Client: The target is a STAS/SEC14 domain-containing protein from Geobacter sp. FeAm09.

Target sequence: MTILPHVHDTRSLTVFTAKGELTFDGQMAALRDFYNGTPTADVIWDLRMTSGNRISVVELRKIVVFIKQYADRRPPGRTALVSADNLDFGWGRVVEMYAEIENLPWHIRTFSSMSEATRWING

Starting minibinder: MTLEEIKKKVKAILGNKKGNADEQMKSLDELLRKVLKELKKDPDGDSEEAEKKLKVLRSAYNEVARRR

Structure prediction before any mutation:
């Protein structure tokens, strides 16, 4: 006897958990795997366990160029960046603003907790 | 906007006794937007200077975030 509800989810979610130093090569590897597969509309980058950020502004530009090439392959949705005291919160704000200026089709926001991010993604 | 001008504006934002964290964040957002738009217009610009400018702003955001 099954009492579990079915869910017809019109959007799906991918959660990336990052540990250690955030690097350009690591970020690009995750993005290539995501966009070469079947990308979901919603994404959470859980950065709470990272120890630092090694991504430069030049490298951020390269990341945005890559992502823009795949704009048509990802359904419209939301990207949440979750940081903690041990992560450069300011980096998240730079990414968010840069995405806005470049007119990326996904809404990107930075949060200090997974609860806030999950609520925003589901809202 | 020069690196020294950005440092001066950030210092003023962080030192404003009348501002709360939300107002400081808004002021930093306005400054960051201006800096990023300038960097976009000058793609051949000095990337080392651009990195220094963004580091000042990132550090300011981190300081305001710790106060909340």
């Amino acid at each position: 006897m099954t009492i579990l509800p079915h869910v017809h989810d019109t959007r799906s979610l991918t959660v990336f958990t990052a540990k250690g130093e955030l690097t350009f090569d690591g970020q690009m590897a995750a993005l290539r795997d995501f966009y070469n597969g079947t990308p979901t509309a919603d994404v959470i980058w859980d950065l709470r366990m990272t120890s630092g950020n090694r991504i430069s502004v030049v490298e951020l530009r390269k990341i945005v160029v890559f992502i823009k090439q795949y704009a048509d392959r990802r359904p419209p949705g939301r990207t949440a960046l979750v940081s903690a005291d041990n992560l450069d919160f300011g980096w998240g704000r730079v990414v968010e603003m840069y995405a806005e200026i470049e007119n990326l089709p996904w809404h990107i926001r930075t949060f200090s907790s997974m609860s806030e991010a999950t609520r925003w993604i589901n809202g | 906007m020069t690196l020294e001008e950005i440092k001066k504006k950030v210092k003023a934002i962080l030192g404003n006794k009348k501002g709360n964290a939300d107002e400081q964040m808004k002021s930093l957002d306005e400054l960051l937007r201006k800096v990023l738009k300038e960097l976009k217009k000058d793609p051949d610009g000095d990337s080392e200077e651009a990195e220094k400018k963004l580091k000042v702003l990132r550090s300011a955001y981190n300081e305001v975030a710790r106060r909340r």

Consultant: All structures and binding outcomes discussed here are computed predictions, not measurements.

Client: The first design is L32V/Y61D. Binder L32, on helix 2, touches target V94 and M97; Y61, on helix 3, touches target G90 and R93. Is predicted binding better or worse?

Consultant: Far worse than the start, which remains the current lead. No reliable bound arrangement emerges, so contacts cannot explain it. Shrinking both side chains may remove important packing.

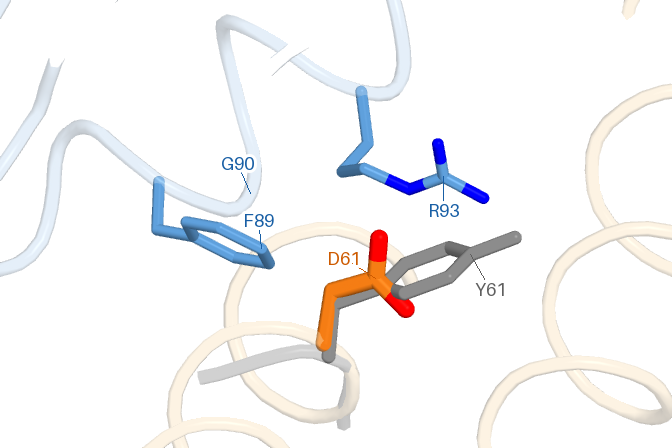
Y61D beside target F89, G90 and R93, with the old side chain gray, the new one orange and target residues blue. Only one of the repeated predictions is pictured each time, with dashes for its possible hydrogen bonds; only those that persist from model to model count as bonds in the text.

Client: On helix 2, D29 and R33 form salt bridges with target R93 and E100 respectively, and both touch target M97. Weaker or stronger with D29M/R33K?

Consultant: Much weaker, as modelled. K33 keeps its bridge, while M29 only rests against target R93 and M97. Binder Y61 and A65 also lose target G90 and F89 respectively. Lost charge pairing and shifted packing may both contribute.

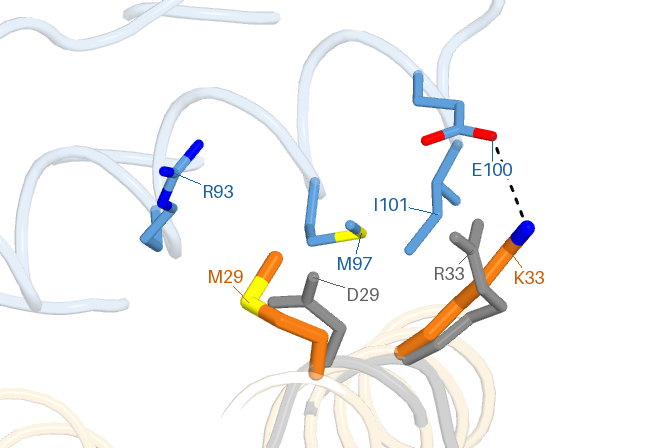
D29M/R33K with target R93, M97, E100 and I101.

Client: Binder L39 grazes target R61, while E51 touches target S56 and V57 and hydrogen-bonds to the latter's backbone. Tell me plainly whether L39M/E51K helps or harms.

Consultant: It harms predicted binding. M39 reaches target V57, but K51 makes no lasting contact. Losing that backbone hydrogen bond is a plausible cause.

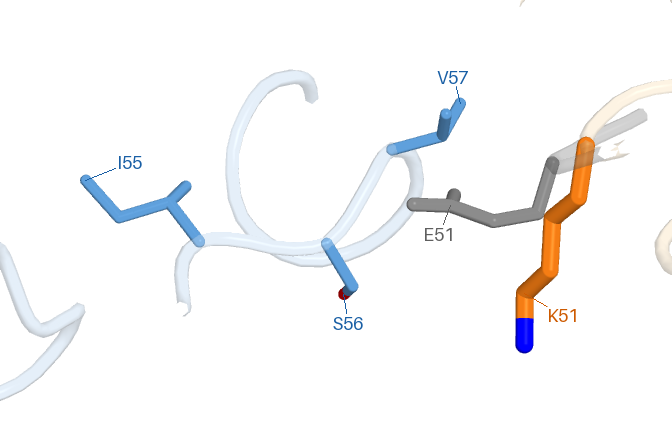
E51K with target I55, S56 and V57.

Client: On helix 3, R58 forms a salt bridge with target D88 and lies against G90, W91 and V94; binder A65 touches target F89. Would R58S/A65F disrupt binding?

Consultant: No, predicted binding looks undisturbed, and the current lead stays. S58 touches only target G90, while F65 spreads over target D85, N86, F89 and S112. Either the arginine is dispensable or the new ring offsets its loss.

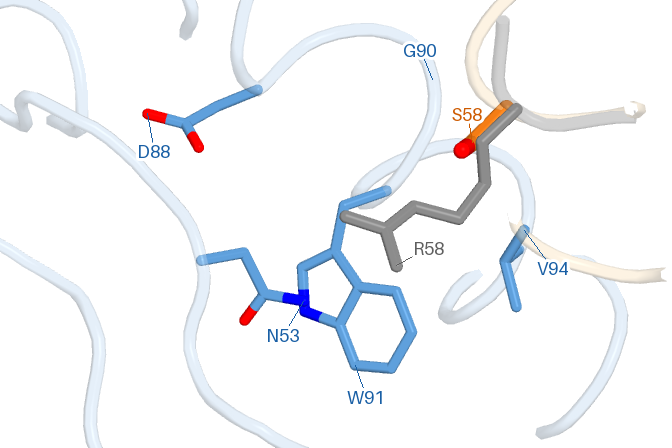
R58S with target D88, G90, W91 and V94.

Client: E51R/R58K changes the residues that bond to target V57 and D88. True or false: it boosts affinity.

Consultant: False; predicted affinity drops sharply. R51 has no steady partner, and K58 keeps the packing without the salt bridge. Both positive replacements at binder position 51 lose the backbone bond, suggesting that they suit this spot poorly.

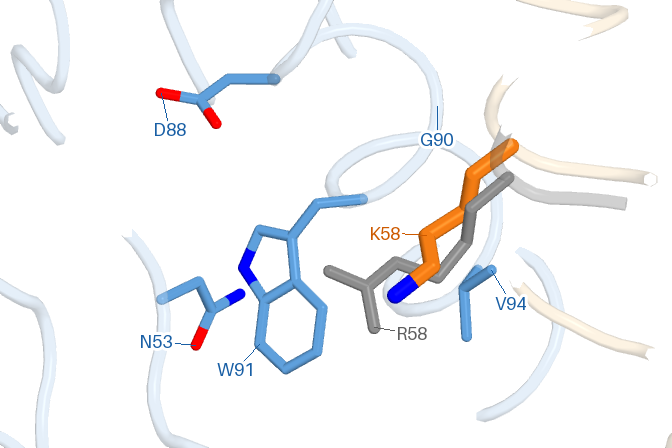
R58K with target D88, G90, W91 and V94.

Client: Binder R33 pairs with target E100, and L36 sits against target M97, Y98 and I101. Would R33E/L36F bind better or worse than the current lead?

Consultant: Far worse, by prediction. E33 loses the salt bridge and may repel target E100. F36 adds target V94 to its contacts, though its bulk could also be a burden.

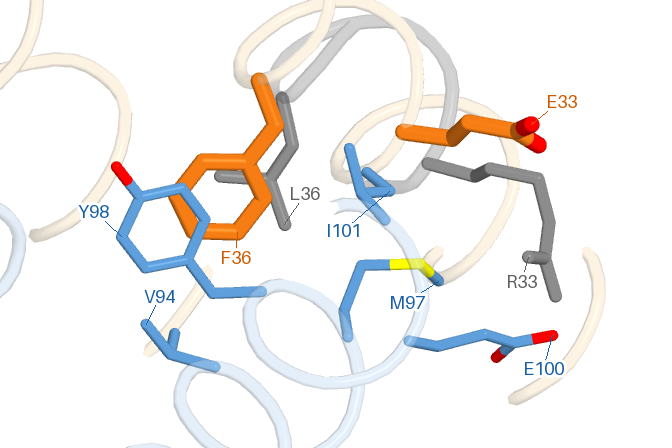
R33E/L36F with target V94, M97, Y98, E100 and I101.

Client: L32I/Y61D revisits the leucine against target V94 and M97 and the tyrosine against target G90 and R93. Weaker or stronger?

Consultant: Weaker in the prediction, although both new residues keep those partners. Aspartate probably covers this surface less well than a ring. The loss is smaller than with L32V/Y61D, so alongside D61, isoleucine appears to serve better than the smaller valine.

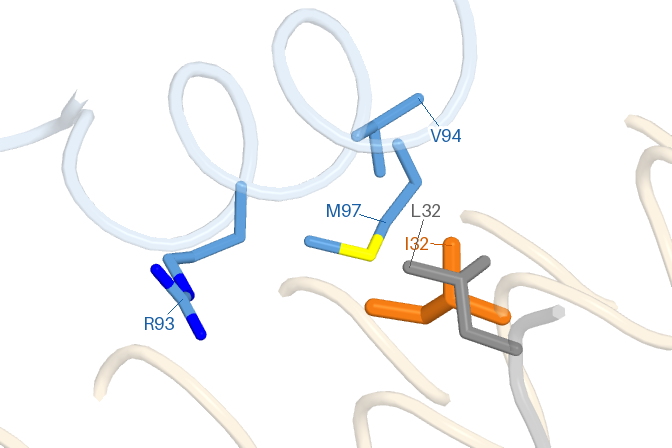
L32I with target R93, V94 and M97.

Client: Does L32Q/R58M help or harm? Both original residues touch target V94, and R58 also pairs with target D88.

Consultant: It harms modelled binding. Both keep their packing partners, but M58 cannot form the salt bridge. Q32 puts a polar amide against nonpolar target V94 and M97, which probably carries a cost for shedding water.

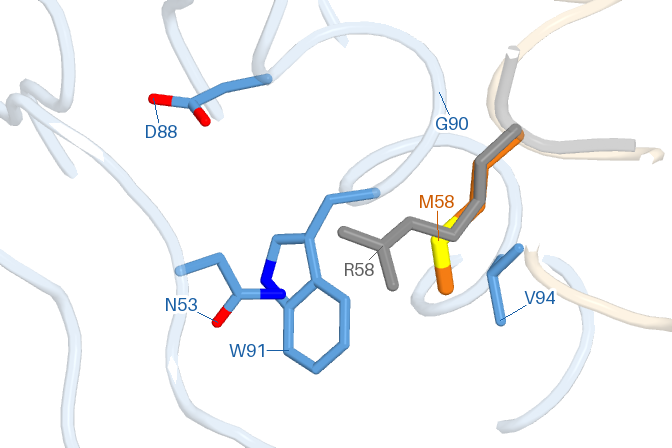
R58M with target D88, G90, W91 and V94.

Client: Would E51N/R58A disrupt binding? It replaces the glutamate bonded to target V57 and the arginine spanning target D88, G90, W91 and V94.

Consultant: No, it enhances predicted binding and becomes the current lead. N51 keeps the backbone bond, and A58 touches only target G90. Binder L54 gains target V94, and N62 gains a hydrogen bond to the backbone of target L87. A small residue facing glycine may let helix 3 settle better, though neither mutation can take sole credit.

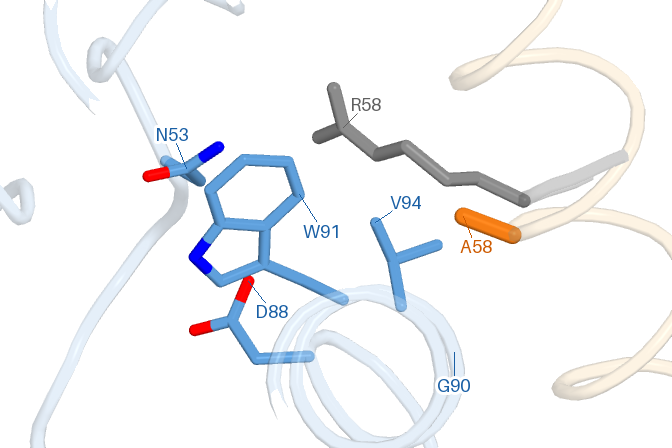
R58A with target D88, G90, W91 and V94.

Client: Building on that, M25W/L32W changes the methionine touching target F89 and the leucine touching target V94 and M97. True or false: affinity rises.

Consultant: False; computed affinity falls steeply. The binder has no dependable placement, so there are no contacts to interpret. Two tryptophans may simply be too bulky.

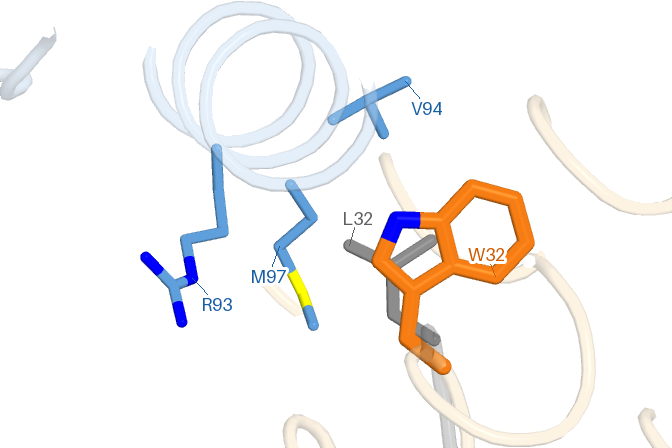
L32W with target R93, V94 and M97.

Client: Binder K40 forms a salt bridge with target E102, and L32 still meets target V94 and M97. Is L32Q/K40R better or worse?

Consultant: Predicted to be worse than the current lead. R40 preserves the bridge and Q32 keeps both neighbors. Both designs containing Q32 lose ground, which points toward its polarity without isolating it.

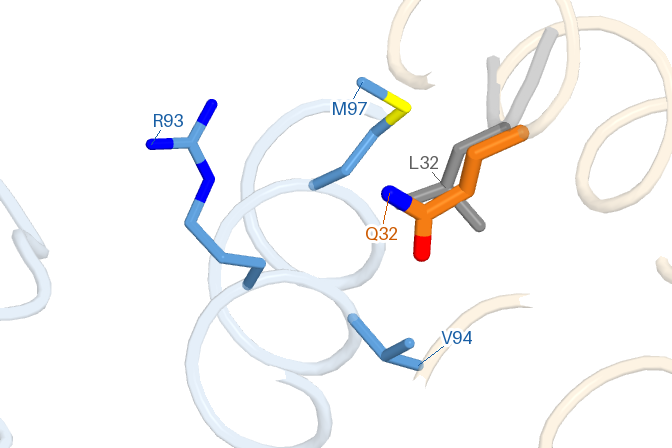
L32Q with target R93, V94 and M97.

Client: D42, in a binder loop, only brushes target R61, while L54 touches target V57 and V94. Weaker or stronger with D42L/L54V?

Consultant: Neither, as modelled, so these are not kept. V54 retains both partners. Target R61 gains a backbone hydrogen bond with binder L42 and a salt bridge with binder D44, but loses its bond with binder P43. Gains and losses may cancel.

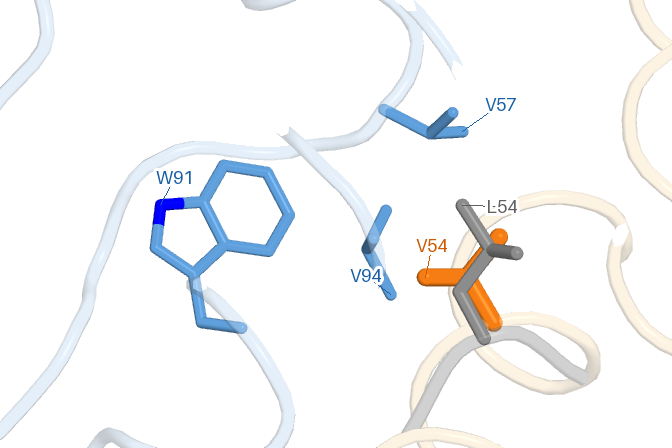
L54V with target V57, W91 and V94.

Client: On helix 2, K37 hardly reaches target I101, and L39 has a backbone hydrogen bond with target R61. Plainly, does K37L/L39F help or harm?

Consultant: It helps predicted binding, and this becomes the current lead. L37 rests on target I101, while F39 nestles against target V57, V58, R61 and Y98. Broader nonpolar coverage is the likely benefit, although each mutation's share is unknown.

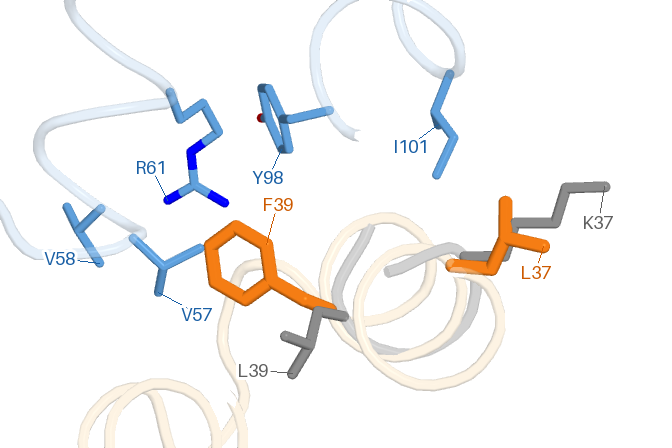
K37L/L39F with target V57, V58, R61, Y98 and I101.

Client: Binder D29 pairs with target R93, and A65 now touches target D85 and F89. Would D29R/A65H disrupt binding?

Consultant: No, modelled binding is about level, and the current lead stands. R29 forms a salt bridge with target E100 instead, and H65 keeps the alanine's partners. Trading one bridge for another may compensate, an option the earlier M29 lacks.

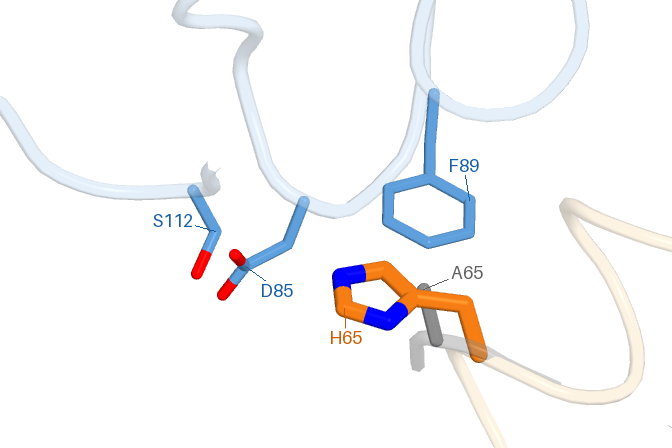
A65H with target D85, F89 and S112.

Client: Binder L32 and L36 together cover target V94, M97, Y98 and I101. True or false: L32Y/L36F boosts affinity.

Consultant: False; expected affinity is far lower, and no trustworthy bound structure emerges. Two rings may overcrowd a patch that accommodates leucines, but there are no contacts to confirm that.

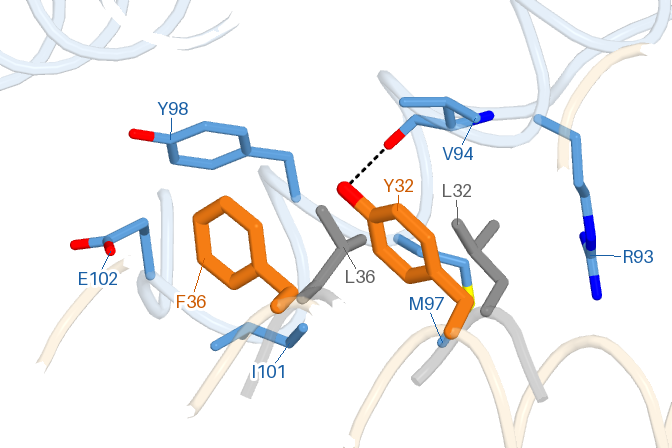
L32Y/L36F with target V94, M97, Y98 and I101.

Client: Binder A58 and Y61 both touch target G90, and the tyrosine also meets target R93. Would A58S/Y61W bind better or worse?

Consultant: Worse, according to the prediction. S58 stays on target G90, but W61 trades that contact for target F89, which binder M25 no longer touches. The larger ring may displace neighboring packing, and serine's polarity could contribute.

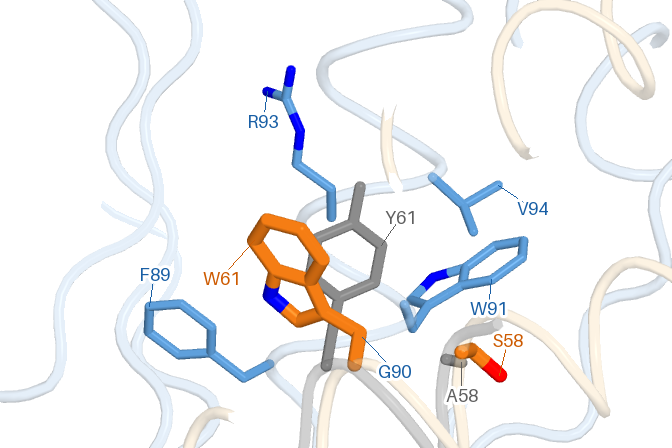
A58S/Y61W with target F89, G90, W91, R93 and V94.

Client: R33A/F39A replaces the arginine on target M97 and E100 and the ring against target V57, V58, R61 and Y98. Weaker or stronger?

Consultant: Predicted to be much weaker. A33 loses the salt bridge and only skims target M97 and I101, while A39 has just a backbone hydrogen bond with target R61. Removing a charge pair and a broad nonpolar contact together probably explains the drop.

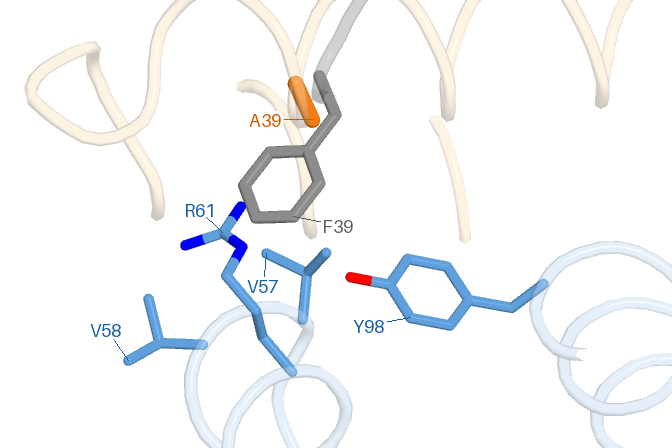
F39A with target V57, V58, R61 and Y98.

Client: Binder A50 just grazes target V57, and L32 lies against target V94 and M97. Does L32F/A50V help or harm?

Consultant: It greatly harms computed binding. F32 adds target R93 and V50 now sits against target V57, so the contacts alone do not explain it. The ring may fit poorly, consistent with the other designs carrying an aromatic residue there.

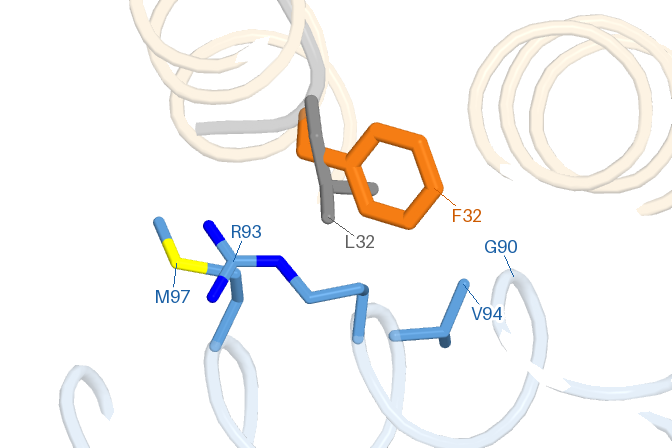
L32F with target G90, R93, V94 and M97.

Client: Which design is best overall?

Consultant: The one carrying K37L/L39F/E51N/R58A. It is predicted to bind better than the start, with a confidently modelled interface.

Final sequence: MTLEEIKKKVKAILGNKKGNADEQMKSLDELLRKVLLEFKKDPDGDSEEANKKLKVLASAYNEVARRR

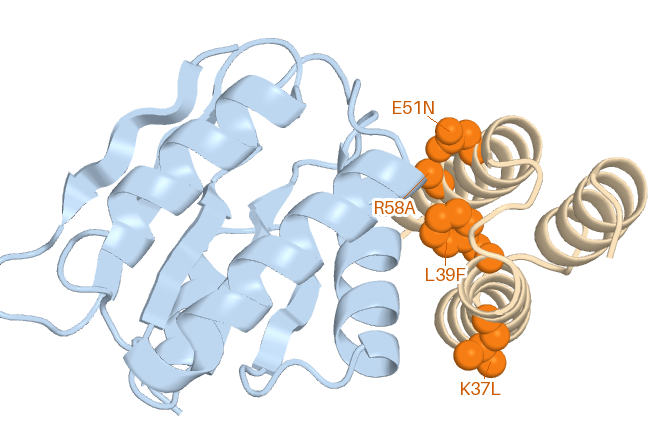
The final complex, with the target pale blue, the binder pale orange and the side chains of K37L/L39F/E51N/R58A as orange spheres.

Client: What does this target want from a binder?

Consultant: The predictions favor a nonpolar face on helix 2, with L32, L36 and L37 covering target V94, M97, Y98 and I101, F39 reaching toward target V57 and V58, and M25 on target F89. Beside that face, binder D29, R33 and K40 pair with target R93, E100 and E102 respectively.

On helix 3, they favor asparagine at 51 bonding to the backbone of target V57, together with a small alanine at 58 and tyrosine at 61 over target G90. Binder N62 hydrogen-bonds to the backbone of target L87, F89 and G90, though no mutation tests it. Binder positions 42, 54 and 65 appear more tolerant.

They disfavor designs that replace L32, whether with something smaller, differently branched, polar or aromatic. The same goes for replacing R33, or placing phenylalanine at binder position 36, a positive charge at 51, or aspartate or tryptophan at 61. Because the mutations come in pairs, these preferences are inferences, and extra contacts alone do not ensure better predicted binding.